# Fitting a minibinder to a bacterial Hsp90 activator homologue

How should a small protein cover a surface where greasy side chains, charged groups and exposed backbone lie close together? Burying nonpolar atoms generally helps, while each polar group taken out of water needs a new partner. Here that surface belongs to a bacterial Activator of Hsp90 ATPase homologue 1/2-like C-terminal domain-containing protein.

Target sequence: MPDHPDHTFQATRHIAAPPAQVFAALTDPARLARWWGPNGFTNEVSLCEMRPGGRWVFVMHGPDGRAYPNENVFETLTPPQADHPDQPAQFVVRHVGAPLFRLHLTLHADGAGTRVEWAQVFDSAEVAAQLAALVVPANAQNLNRLSAEVLGAAPP

Starting 63-residue binder: MYNALIELDNGKHFKEKIDADTPEEAEVKLLKYLRENPKFKGDNVYYYIKDGPEIKIMEFVHI

Predicted complex (target, then binder):
């Protein structure tokens, strides 16, 4: 549940793969770079320290030829626990340059698959409101790309 | 008439109204403002040129 609904963008997605397979797509740096971002964006990664507190630094390249430097910290990397299937996996990334937000991905076991909860929490409600028309469709596209990466489908 | 959202790395943000006929013209005017204003010298800036709620241009620049 989001703590700040006026500056949080939420989405969910069922993926027909176990949480461990979804989590592997989040935490393998090469895979993460393949699905991260909305349609048509690619990622040129300069640093990916896949551990709690590790830095994640890359340039996103848009379909329009523009480049967007990104710097992040992995704040939480909690894998799924087979002996505690009611405890979801957690993946939390802190965007440390503008725009300032945290992305929370929570992976719940859902039968043989996974329910992915996406919560992007902006530091500023005003910035969130100003960017909503960009962010909401971008988040849906990003979840489609994650699903495609996990299931081995061609990305959109 | 376009609105711009301007965001600095530290989370400070600014809004500007830009009198222009196209989003590209608005971007040219915004960049001139950013580059001529000593307040932004040396800053990394994300900006968004908006038509109502719709973002027409998004860019990152080092001023």

All structures and binding effects below come from computation rather than measurement. Each design makes one replacement in the reference, meaning the best binder so far, initially the starting sequence.

## Strand 1

Q: Binder L5, on strand 1, rests against target helix residues Q130 and L131. Does L5Y gain or lose predicted affinity compared with the reference?

A: It loses a great deal, so L5 stays. The variant cannot be placed reliably on the target, leaving its contacts unknown. Tyrosine may be too bulky for this spot.

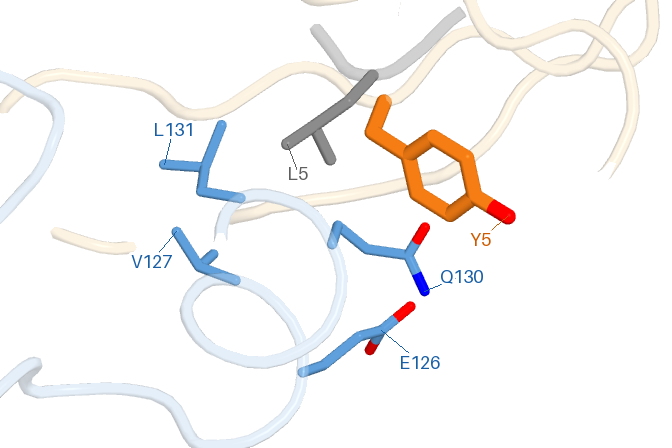
L5Y beside target E126, V127, Q130 and L131, with the old side chain gray, the new one orange and target residues blue. These views use one predicted model apiece and draw its polar contacts as dashes; the text goes by what most predictions agree on, which may be fewer bonds.

Q: Binder E7, on the same strand, lies against target A98, P99 and V127. Is E7L predicted to be beneficial, detrimental or neutral?

A: Strongly beneficial, and this design becomes the reference. Leucine meets the same nonpolar residues, probably sparing the cost of burying a charge among them. Binder D9 also gains a hydrogen bond to the target A98 backbone, and binder Y48 reaches target L134.

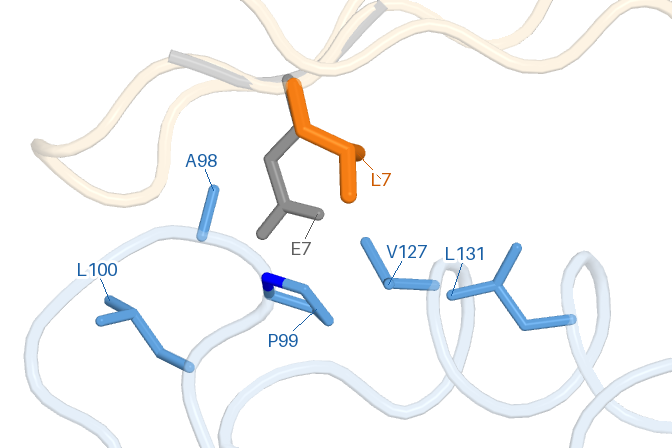
E7L with target A98, P99, L100, V127 and L131.

## Loops and strand 4

Q: Binder D43 sits in a loop without lasting target contact. Which way does computed affinity move with D43E?

A: Nowhere; it stays about level, and D43 remains. Glutamate likewise finds no steady partner, so the extra length presumably goes unnoticed.

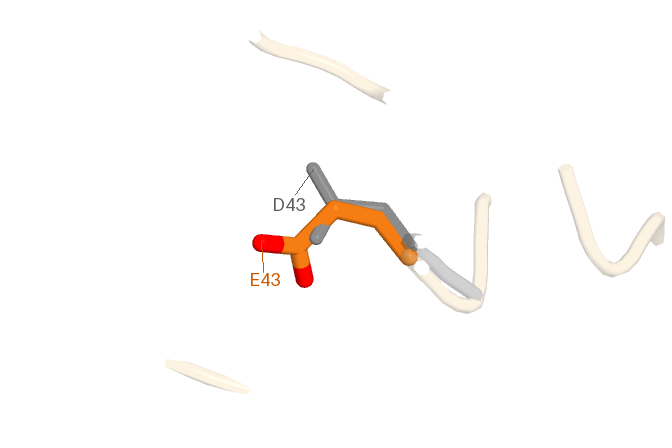
D43E, with no target residue near enough to draw.

Q: Binder I55, on strand 4, touches target L134. In which direction does I55L push predicted binding?

A: Downward, so I55 stays. Leucine still touches target L134, and the contacts do not explain the loss. Isoleucine's branching near the backbone may suit the strand better.

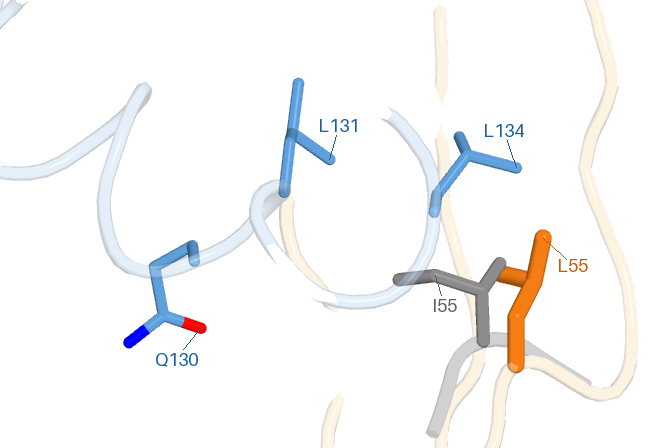
I55L with target Q130, L131 and L134.

Q: Binder F60, further along strand 4, leans on target P69. Does F60Y gain or lose modelled affinity?

A: It loses affinity, and F60 is retained. Tyrosine keeps the proline contact, but binder Y48 no longer meets target L134. The added hydroxyl may shift how the sheet sits.

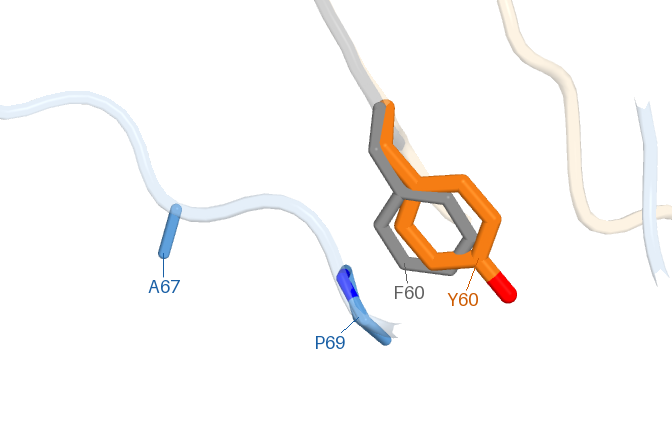
F60Y beside target A67 and P69.

Q: Binder loop residue D9 hydrogen-bonds to the backbone of target A98. Which label fits the prediction for D9N: beneficial, detrimental or neutral?

A: Neutral, so the reference keeps D9. Asparagine preserves the bond and adds contact with target G97, suggesting that the negative charge is dispensable.

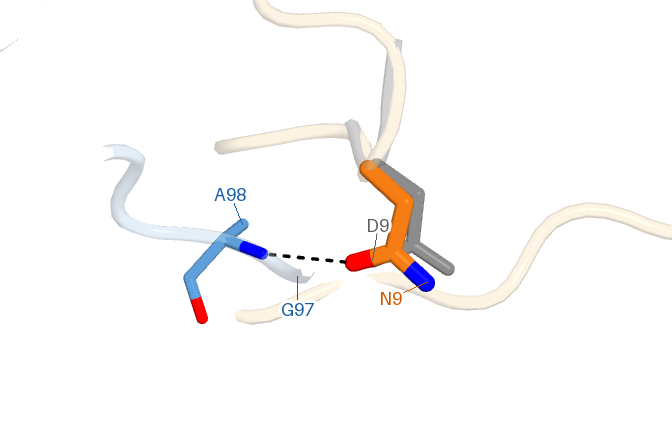
D9N beside target G97 and A98.

## Strands 3 and 4

Q: Binder Y46, on strand 3, touches target A98 and hydrogen-bonds to the target P69 backbone. Which way does expected affinity move with Y46T?

A: Sharply upward, and Y46T joins E7L in the reference. Threonine gives up the bond and only grazes target A98, so the contacts do not account for the gain. Perhaps a small, strand-favoring residue relieves crowding.

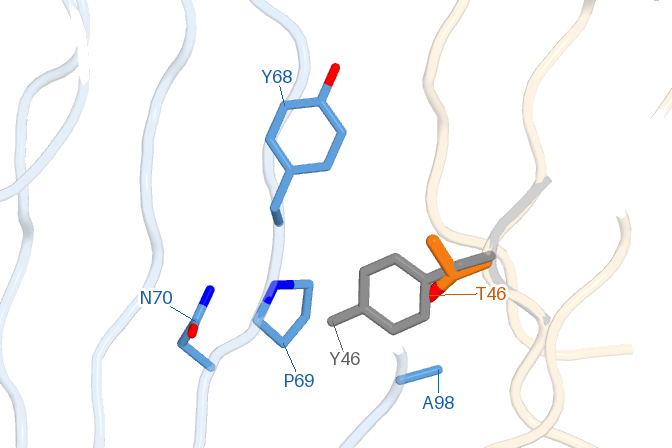
Y46T with target Y68, P69, N70 and A98.

Q: Binder Y48, also on strand 3, lies against target L131 and L134. In which direction does Y48F push computed binding?

A: Neither way to speak of, and Y48 stays. Phenylalanine meets both leucines, which suggests that the ring does the work without needing the hydroxyl.

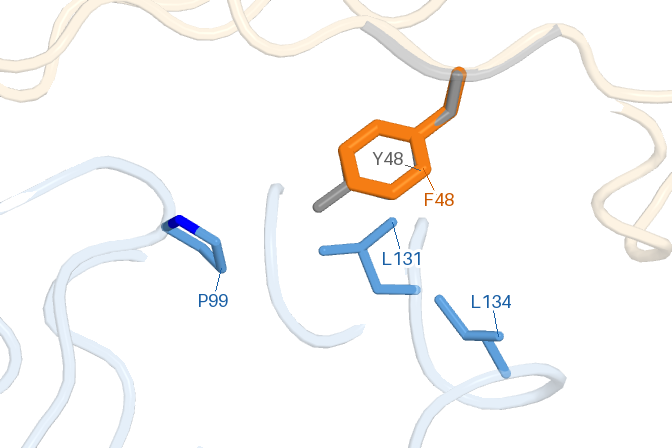
Y48F with target P99, L131 and L134.

Q: Binder M58, on strand 4, nestles against target Y68 and hydrogen-bonds to it through its own backbone. Does M58S gain or lose predicted affinity?

A: It loses heavily, so M58 remains. The binder adopts a different pose, in which serine touches target A133 and forms a backbone-to-backbone hydrogen bond with it. Methionine's long nonpolar side chain probably helps hold the original arrangement.

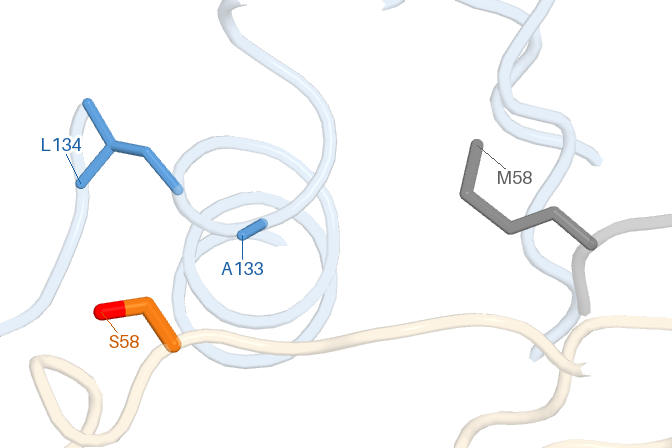
M58S near target A133 and L134, with the old binder laid onto the new pose.

Q: Neighboring binder E59 lies along target R66 and forms a salt bridge with it. Is E59G computed to be beneficial, detrimental or neutral?

A: Beneficial, making the reference E7L+Y46T+E59G. Glycine only brushes target R66 and Y68, but binder M58 gains a backbone hydrogen bond to target R66, and binder D9 now touches target G97. Removing the side chain may let the two proteins' strands draw closer, outweighing the lost salt bridge.

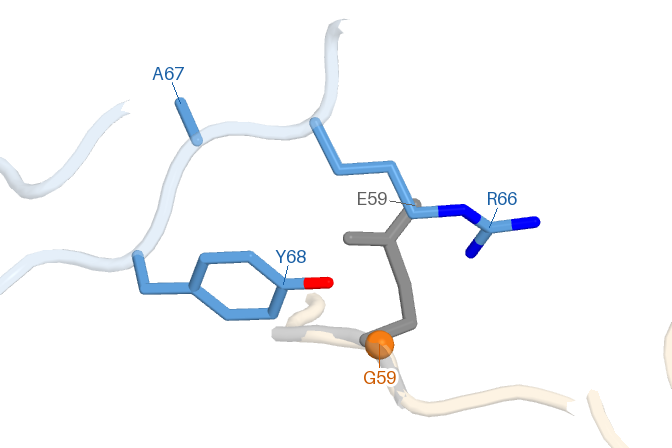
E59G beside target R66, A67 and Y68.

## Strands 1 and 2 against the target helix

Q: Binder H13, on strand 2, hydrogen-bonds to target E126 and touches target V127. Which way does modelled affinity move with H13Y?

A: It stays about level, and H13 is kept. Tyrosine lies against both residues without the hydrogen bond. Either that bond is worth little or the larger ring may compensate.

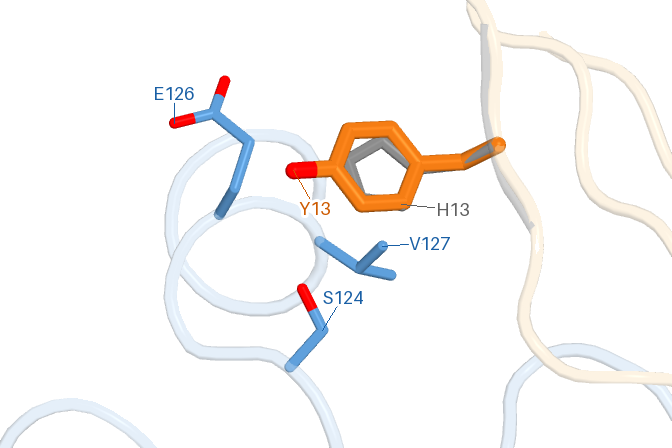
H13Y with target S124, E126 and V127.

Q: Binder K15, also on strand 2, forms a salt bridge with target E126. In which direction does K15A push predicted binding?

A: Essentially nowhere, so K15 stays. Alanine makes no lasting target contact. The bridge probably adds little, as is common where water competes for both charges.

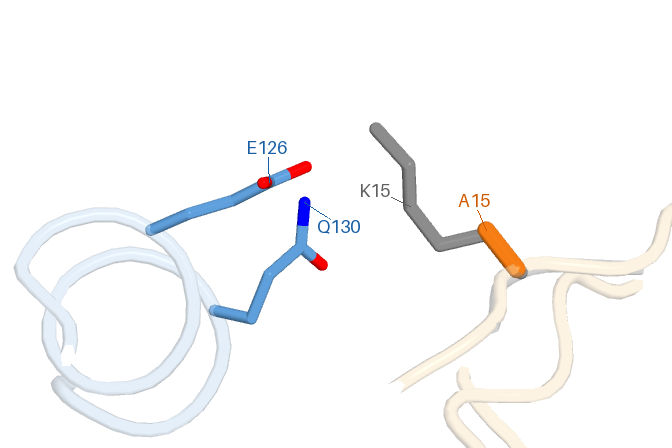
K15A with target E126 and Q130.

Q: Back on strand 1, binder L5 contacts target Q130 and L131. Does L5V gain or lose computed affinity?

A: It loses by a wide margin, and L5 remains. Valine touches target Q130 but misses target L131, while binder D9 loses contact with target G97. Together with L5Y, this suggests a close size requirement, with valine too short and tyrosine too large.

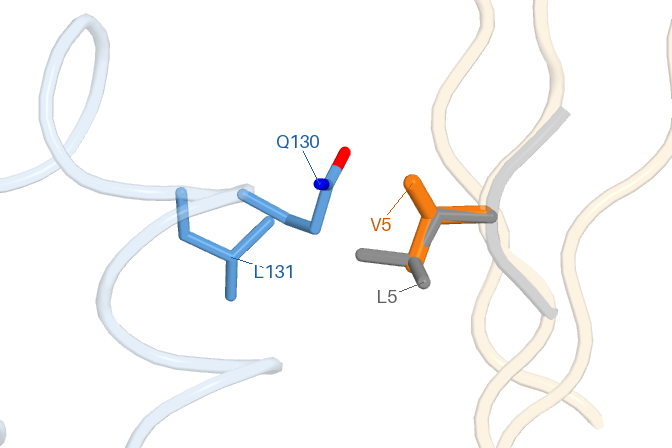
L5V beside target Q130 and L131.

Q: Binder K15 still pairs with target E126 in the reference. Choose a label for the predicted effect of K15R: beneficial, detrimental or neutral.

A: Neutral, leaving the reference unchanged. Arginine preserves the salt bridge. Since lysine, arginine and alanine fare alike, this position appears to contribute little.

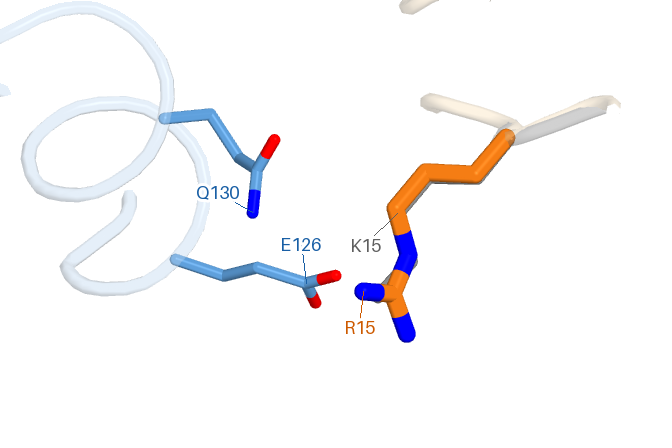
K15R with target E126 and Q130.

## The loop before strand 4, and helix 1

Q: Binder loop residue P53 just grazes target A133. Which way does expected affinity move with P53W?

A: It hardly moves, and P53 stays. Tryptophan makes the same glancing contact, so its large ring apparently finds little target surface to cover.

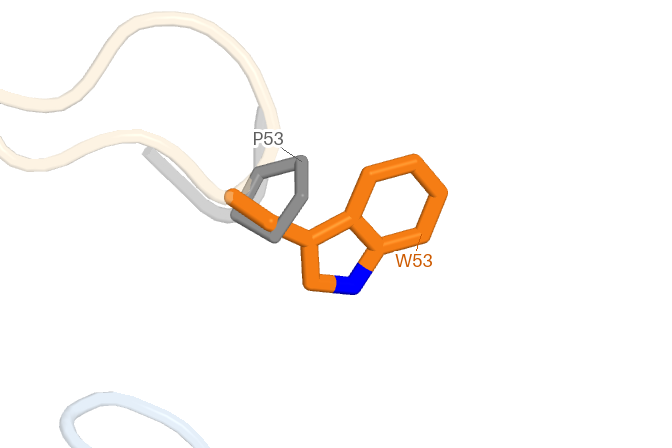
P53W, with no target residue near enough to draw.

Q: Binder E27, on helix 1, forms a salt bridge with target R66. In which direction does E27Y push modelled binding?

A: Downward, so E27 is retained. Tyrosine only skims target R66, and a new contact between binder M58 and target L134 does not make up the difference. With binder E59 already gone, the likely cost is removing the arginine's remaining acidic partner.

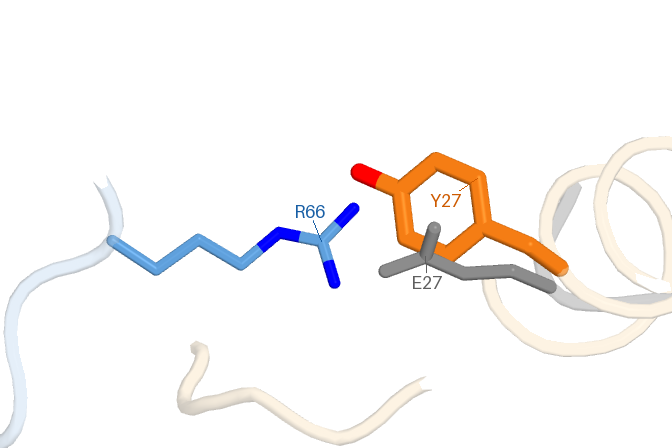
E27Y beside target R66.

## The whole interface

The best design overall is E7L+Y46T+E59G. It is predicted to bind far better than the start, and its interface is modelled with confidence.

Final sequence: MYNALILLDNGKHFKEKIDADTPEEAEVKLLKYLRENPKFKGDNVTYYIKDGPEIKIMGFVHI

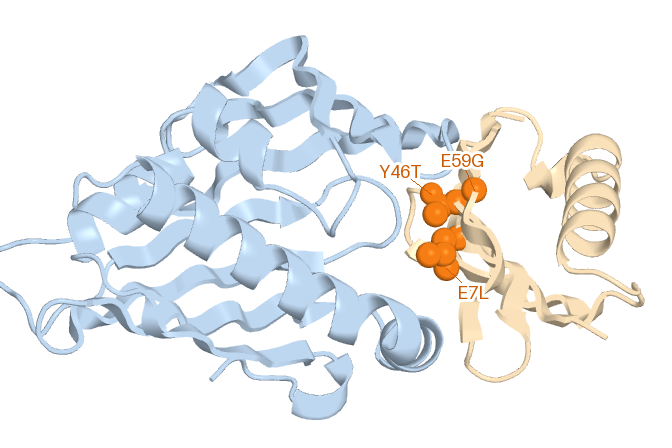
The final complex, with the target pale blue, the binder pale orange and the side chains that differ from the start as orange spheres.

The predictions favor a largely nonpolar sheet face with carefully sized side chains. Binder position 5 prefers leucine against target Q130 and L131, and position 7 prefers leucine to glutamate against target A98, P99 and V127. Binder I55 and either tyrosine or phenylalanine at 48 cover target L131 and L134. Along the target strand, binder M58 meets target Y68 and binder F60 meets target P69. Small residues are favored nearby, threonine at binder position 46 and glycine at 59, while binder E27 supplies a countercharge for target R66.

The predictions argue against enlarging or shortening binder L5, shrinking binder M58 to serine, or trading binder E27 for tyrosine, and even the conservative I55L and F60Y carry a cost. The replacements tried at binder positions 9, 13, 15, 43 and 53 make little predicted difference. A hydrogen bond or salt bridge is therefore not reason enough to keep a residue, since the favored design gives up such contacts at binder positions 46 and 59.